# A minibinder on the strands of a GIN domain protein

The binder in this study covers a face of β-strands and neighboring loops, where threonines and serines mingle with hydrophobic, aromatic and charged side chains. This surface belongs to a putative auto-transporter adhesin head GIN domain-containing protein from Flavobacteriaceae, and the sequence shown may be just one domain of it. All structures and outcomes here come from a model, so they are plausible predictions that no measurement has verified.

Target sequence: MIKNIFTYLTIAFFVTACDSDSSWNCIKATGAIVQEEIALETFEKLDVRHRVQLFVKQGAEQKVILETGENLKAKINFQVENGTLRIENGNNCNLVRDYGVTKVFVISPNITQIRNGSGLPLFSEGVLGFPTLALLSEDTAVEGDIHTVGDFHLQLDVQSLTIVANNKANFFLSGEAEMATFGLYSGDGRVEATNLIVQDLNIFQRSSNKMFLNPRQSIRGEIRGVGDVIAIFQPPVVEVEEFYTGRLIFE

Starting binder: RRKRRMKIMRKLMRKMWDALRKAQKKADDGDGDDDDIMEEFEEKARKQAAEALAEFKKNGDDDDDGDIDDFESQAELMVRFFLRAFKYR

Predicted complex (target, then binder):
Amino acid sequence: MIKNIFTYLTIAFFVTACDSDSSWNCIKATGAIVQEEIALETFEKLDVRHRVQLFVKQGAEQKVILETGENLKAKINFQVENGTLRIENGNNCNLVRDYGVTKVFVISPNITQIRNGSGLPLFSEGVLGFPTLALLSEDTAVEGDIHTVGDFHLQLDVQSLTIVANNKANFFLSGEAEMATFGLYSGDGRVEATNLIVQDLNIFQRSSNKMFLNPRQSIRGEIRGVGDVIAIFQPPVVEVEEFYTGRLIFE
Amino acid sequence: RRKRRMKIMRKLMRKMWDALRKAQKKADDGDGDDDDIMEEFEEKARKQAAEALAEFKKNGDDDDDGDIDDFESQAELMVRFFLRAFKYR
């Protein structure tokens, strides 16, 4: 009886020590930083999730490079379905040491859509010259994690640029677009695009934050909320309706 | 050629703005159920997109399937913008 009680106390002590190892999992979870090329089916759409920082480059051949800690690599998941690459970080430790450690570099001849659900800023490497590009930052019941909204920092030379957003993602855009459609349907997201020369610009502005824009031929659309739209150039065509307190301002 | 593609897209964009404003006025005037107005507007927007695609195919200097796929993707993004503009007005 005493022998069995002592044995159970010893086992419970070891089990308790293992259960308290959540900080141990975080300590060992990184390891040395390594890079690995990930061979994947062809994709044209990107969906990056929590705690993965994405860098996008245009190039002739599709190439995906994972940079992460050697002990994190096994739980970084890549799945291509219906032309969409989904990148997920399955590591359980979300403490400071895992923040920004996992990076994915995507080189592609053609990307049509990017969703940044990572909670980290997404960057282009150089100019992205994709014919059409959609930037998505919409909350839905399916996503369920509003703390993972990430910003976009892109250099562009595109024919058509689309923003579909209803949360707090910010968009820092430069270069050129022939046509752009910026839909901020709710939330607090900001568009900083005074360095993006846009010929024909269409807006739907219901964000509580601002759009800073550079339309050269036209600006059309609706300002539905409190958020102002500031354009650094007054194009020859202006067809914007103001429905509430937000204003179209030319500076 | 890229110039002609963009002319067709600009014309499509203007037609969809006009259709949106008519649908919004119907809804604001209480002229029907919002779900029915939305469904009618979507049908009109998709018809306008299909007509623009047919115009692009008919007179294209470049009949590459990639160019057609890009046009269809861009037109679908337009439809999504206008449906959301109605929904979130």

The 89-residue minibinder meets the target mainly through its first and third helices. Each variant is built on the running best, initially the starting design, and compared with it.

## 1. M78Y/A85W

With M78Y/A85W, the design is expected to be a much weaker binder. In helix 3, Y78 adds a hydrogen bond to target S160. Binder A85 rested against target F204, and the larger tryptophan also reaches I203, G221 and E222. Meanwhile, binder W17 loses its hold on target N202 and E222, suggesting that the new ring crowds helix 1.

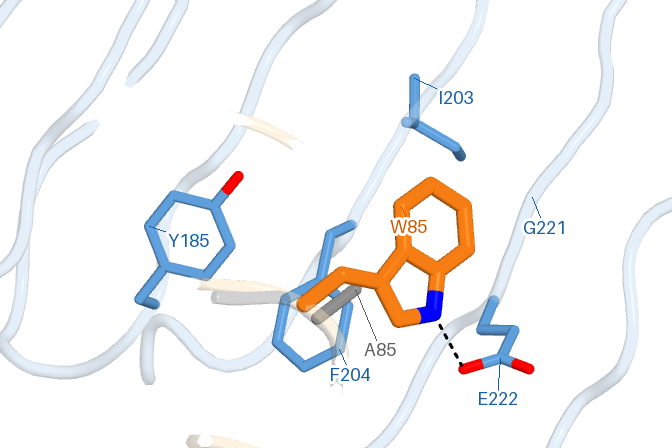
A85W near target I203, F204, G221 and E222, with the old side chain gray, the new one orange and target residues blue. Only one of the repeated predictions is pictured each time, with dashes for its possible hydrogen bonds; the discussion ignores those that don't recur across predictions.

## 2. L77V/F81L/R84E/A85S

This variant, L77V/F81L/R84E/A85S, is expected to bind far more weakly, and the model cannot place it reliably. Binder L77, F81 and A85 had supplied nonpolar contact along helix 3, while R84 formed a salt bridge with target E138. Reduced packing and an acid facing another acid are both plausible causes.

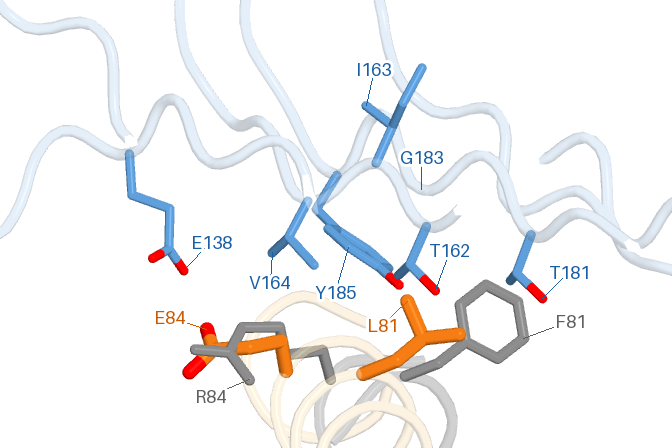
F81L and R84E with target E138, V164, T181 and Y185.

## 3. R10Y/M78L

A much weaker binder is expected from R10Y/M78L. In helix 1, R10 formed salt bridges with target E178 and D200, whereas the uncharged tyrosine only grazes D200. Binder position 78 stays marginal, brushing target T181 in place of M179. The lost bridges are the most visible change, but may not explain so large a drop.

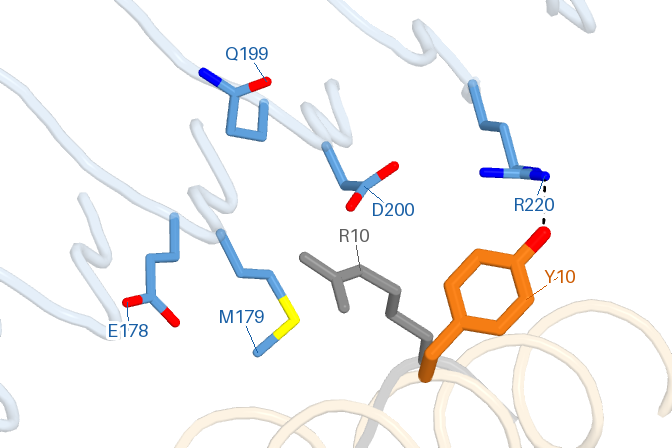
R10Y beside target E178, M179 and D200.

## 4. W17L/L20N/R21V/R84V

Expected binding falls sharply with W17L/L20N/R21V/R84V. Binder W17 hydrogen-bonded to target N202 and lay across R220, G221 and E222, while leucine, with no donor, keeps only R220. Binder N20 has no lasting contact, and the valines give up salt bridges from R21 to target E222 and E241 and from R84 to target E138. Both helices lose polar partners, so blame cannot be assigned to one substitution.

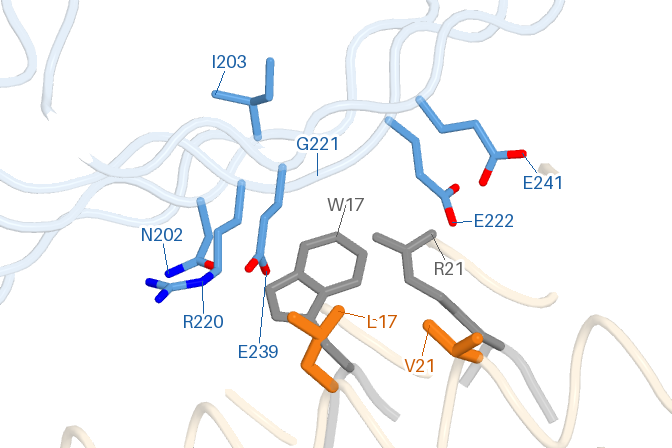
W17L and R21V near target N202, R220, E222 and E241.

## 5. R2H/R10S

The pair R2H/R10S is expected to bind about as well as the running best, which stays in place. Binder H2 turns a glancing contact with target Q159 into a hydrogen bond, while S10 drops the bridges to target E178 and D200. Either those bridges are dispensable or the histidine compensates. Their loss alone therefore seems an incomplete explanation for variant 3.

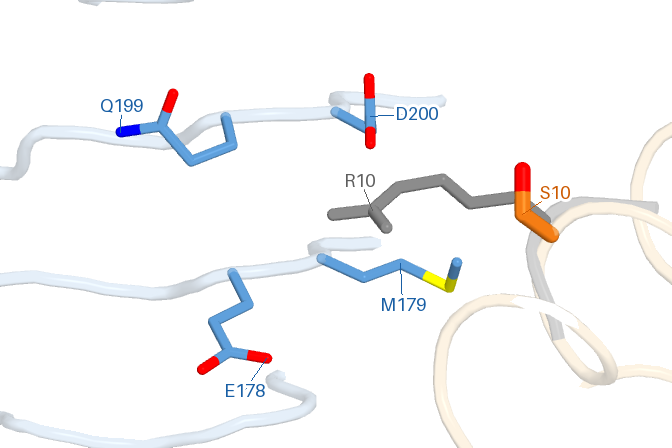
R10S beside target E178, M179 and D200.

## 6. R10L/M13W/Q74R/R89Y

The combination R10L/M13W/Q74R/R89Y is expected to be a far weaker binder. Binder L10 still touches target M179 and D200, without salt bridges. R74 shifts its hydrogen bonding from target S160 to T132 and Q159, and the terminal Y89 adds contact with target F204 and R224. Binder W13 reaches target R220 as W17 loses both that contact and its bond to N202. As in variant 1, added bulk may be unsettling W17.

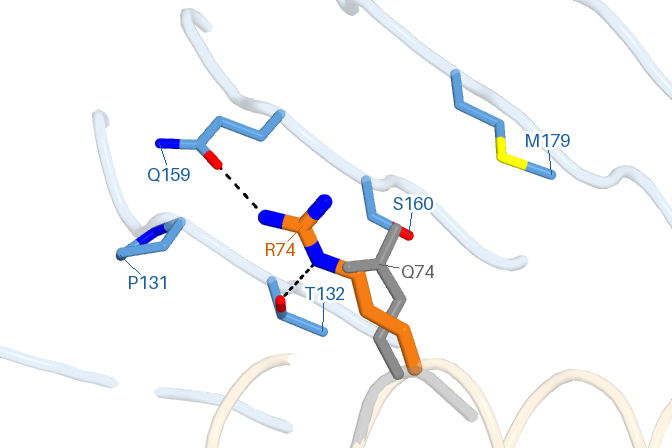
Q74R among target T132, Q159 and S160.

## 7. M6L/R14W/L77F/F81R

For M6L/R14W/L77F/F81R, much weaker binding is expected, and no dependable bound arrangement emerges. Previously, binder M6 met target M179, R14 lay near the like-charged target R220, and L77 covered target A134 and T162. F81R puts a charge where a ring lay against target T181, I203 and F204. That is a likely liability, though no substitution is tested alone.

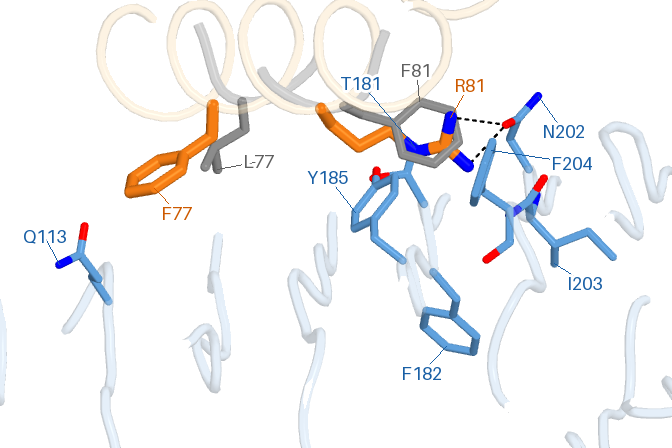
F81R and L77F with target Q113, T181, I203 and F204.

## 8. L20I/L77Y

L20I/L77Y is expected to make a stronger binder, and both substitutions pass into the new running best. Binder L20 only skimmed target E222, and I20 makes no persistent contact. Y77 preserves the leucine's packing against target A134 and T162 and adds a hydrogen bond to Q113. A ring with a polar tip plausibly suits this partly polar patch, although I20 could contribute indirectly.

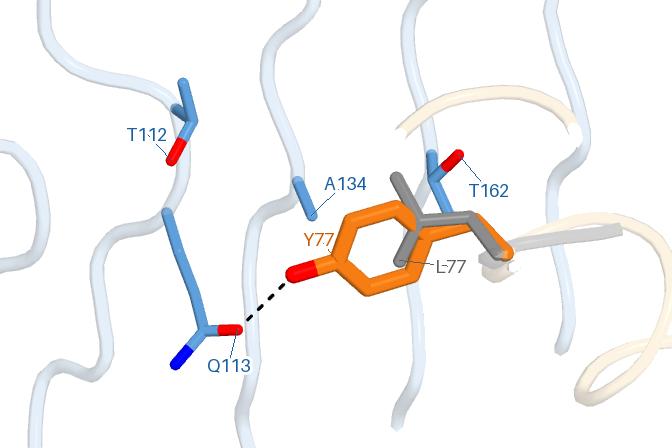
L77Y next to target Q113, A134 and T162.

## 9. Q24N/M78F/R84Q/A85G

Expected binding is essentially unchanged by Q24N/M78F/R84Q/A85G, and the variant is not kept. Binder N24 retains the hydrogen bond to target E222, F78 settles against target M179, and G85 loosens contact with target F204. Binder Q84 replaces the salt bridge to target E138 with a hydrogen bond, while binder R80 forms a new bridge to that acid. E138 thus keeps polar partners, which may cushion the change.

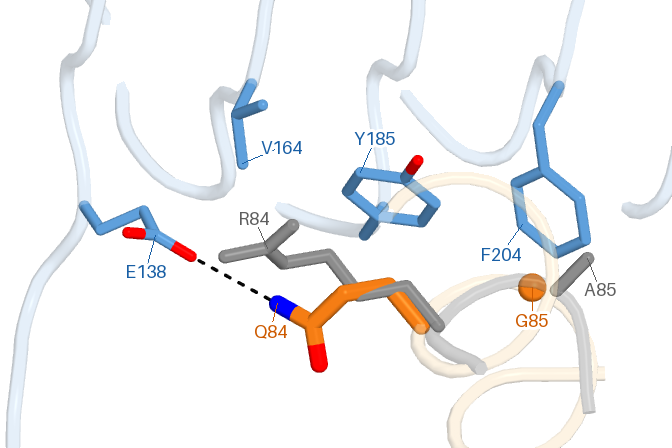
R84Q and A85G near target E138, Y185 and F204.

## 10. Q24L/Q74F

Introducing Q24L/Q74F is expected to give a weaker binder. Leucine at binder position 24 cannot hydrogen-bond to target E222 as glutamine and asparagine did, and binder W17 also loses contact with E222. F74 stays against target S160 and reaches M179. The cost may come from the missing bond, from a large ring beside a small polar residue, or from both.

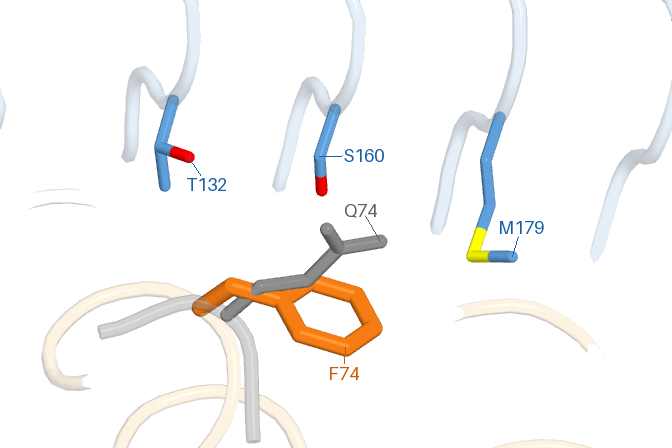
Q74F beside target T132, S160 and M179.

## 11. R2M/M6F/R21K/F81M

R2M/M6F/R21K/F81M is expected to be a considerably weaker binder. M2 forfeits a salt bridge to target E178 and F6 leaves target M179, although K21 bridges to target E222 and E241. The flexible M81 touches more of the target than phenylalanine did, including T162 and V164. However, binder Y88 leaves target F204, and binder R89 loses its backbone bond to target R206. Broader contact at position 81 may come with a poorer fit at the binder's C-terminus.

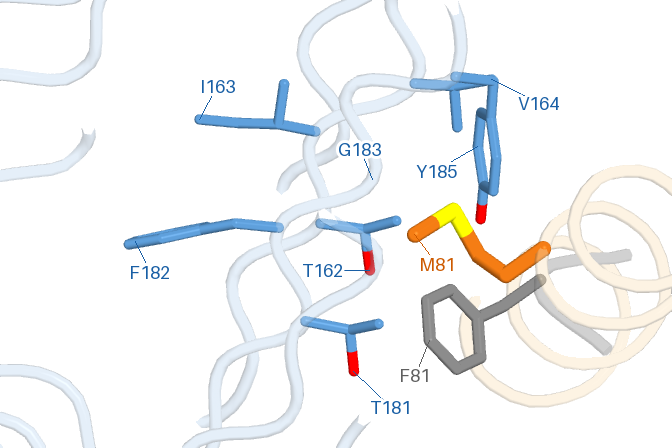
F81M among target T162, V164, T181, G183 and Y185.

## 12. M38L/Q74A/Y77H/R80L

A stronger binder is expected from M38L/Q74A/Y77H/R80L, which becomes the running best with all four substitutions. Position 38, in helix 2, makes no sustained target contact before or after. Binder H77 still covers target A134 and T162 but lacks the bond to Q113, so that bond appears optional. L80 gives target V164 a nonpolar partner where arginine had no regular contact.

The small A74 largely withdraws from target S160, and binder R5 now hydrogen-bonds to S160 and the backbone of target P131. Alanine may make room for this arginine, but the credit belongs to the group.

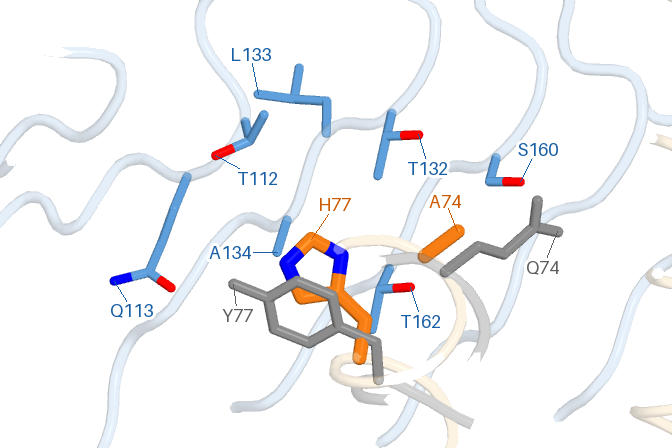
Y77H and Q74A with target Q113, T132, A134, S160 and T162.

## 13. M9L/S73T

With M9L/S73T, the design is expected to be neither a stronger nor a weaker binder, and the running best stands. Binder L9, like the methionine, just brushes target M179. T73 keeps contact with target T112 and extends to T132, while binder R5 loses its bonds to target P131 and T132. These changes may roughly cancel.

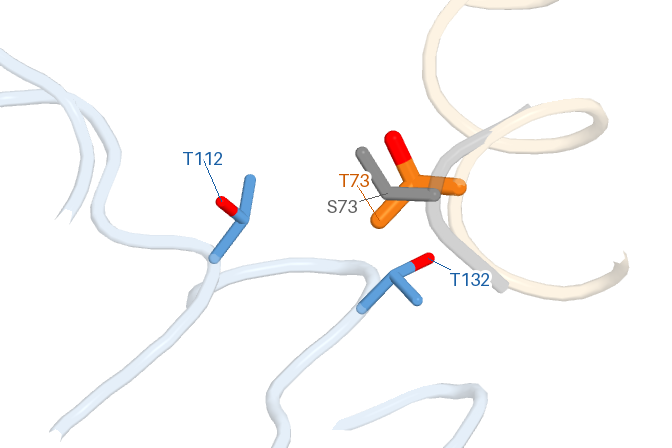
S73T beside target T112 and T132.

## 14. D70N/M78L

D70N/M78L is expected to be a comparable binder and is not carried forward. Binder N70 keeps the aspartate's contacts with target N110, P131 and T132, and its amide adds hydrogen bonding to T132. Binder L78 now rests against target T181. That M78L is tolerated here casts suspicion on R10Y in variant 3, though the surrounding sequence differs.

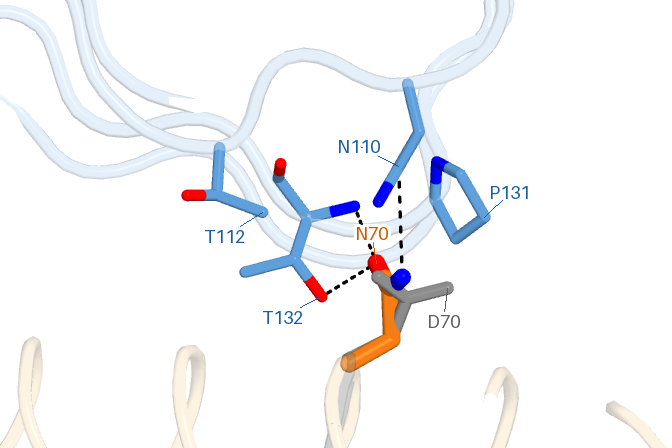
D70N among target N110, P131 and T132.

## 15. F81H/R84P

The design carrying F81H/R84P is expected to be a much weaker binder. Binder F81 spanned target T181, F182, G183, Y185, I203 and F204, whereas the smaller, polar histidine keeps only T181 and Y185, hydrogen-bonding to the latter. P84 abandons the bridge to target E138 and, lacking a backbone NH, may distort helix 3.

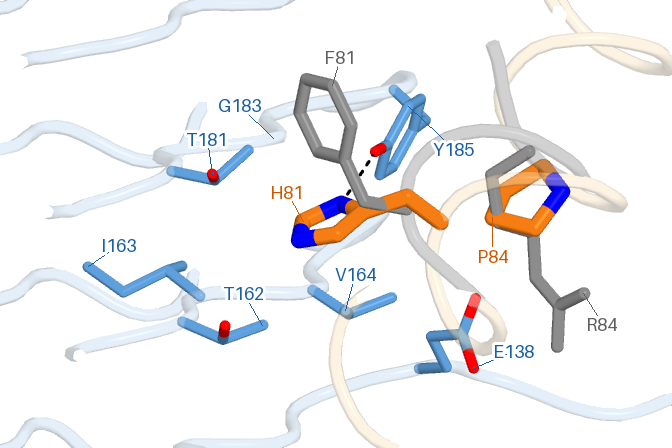
F81H and R84P with target E138, T181, G183 and Y185.

## What this target wants

The best design is variant 12, which differs from the start by L20I/M38L/Q74A/L77H/R80L and has a confidently predicted interface.

Final binder: RRKRRMKIMRKLMRKMWDAIRKAQKKADDGDGDDDDILEEFEEKARKQAAEALAEFKKNGDDDDDGDIDDFESAAEHMVLFFLRAFKYR

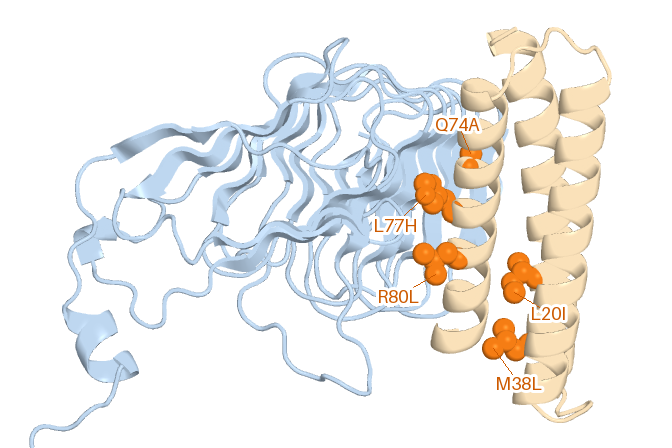
The whole final complex, with the target pale blue, the binder pale orange and side chains that differ from the start as orange spheres.

On helix 3, the predictions favor phenylalanine at binder position 81, lying between target T181, Y185 and F204. Every variant that replaces it fares far worse, though always with other substitutions present. They also favor tyrosine or histidine at 77 over target A134 and T162, leucine at 80 against target V164, small residues at 74 and 85, and a hydrogen-bond donor at 84 for target E138. Binder Y88 and the R89 backbone hold the far end at target Y185, F204 and R206.

On helix 1, the predictions favor W17 bonded to target N202, an amide at 24 for target E222, and room for R5 to reach target S160. Binder positions 9, 10, 70, 73 and 78 accept at least some alternatives.

The predictions disfavor combinations that add bulk at binder positions 13, 74 or 85, or place an acid or proline at 84. Extra contacts offer little promise when they disturb those already holding the helices in place.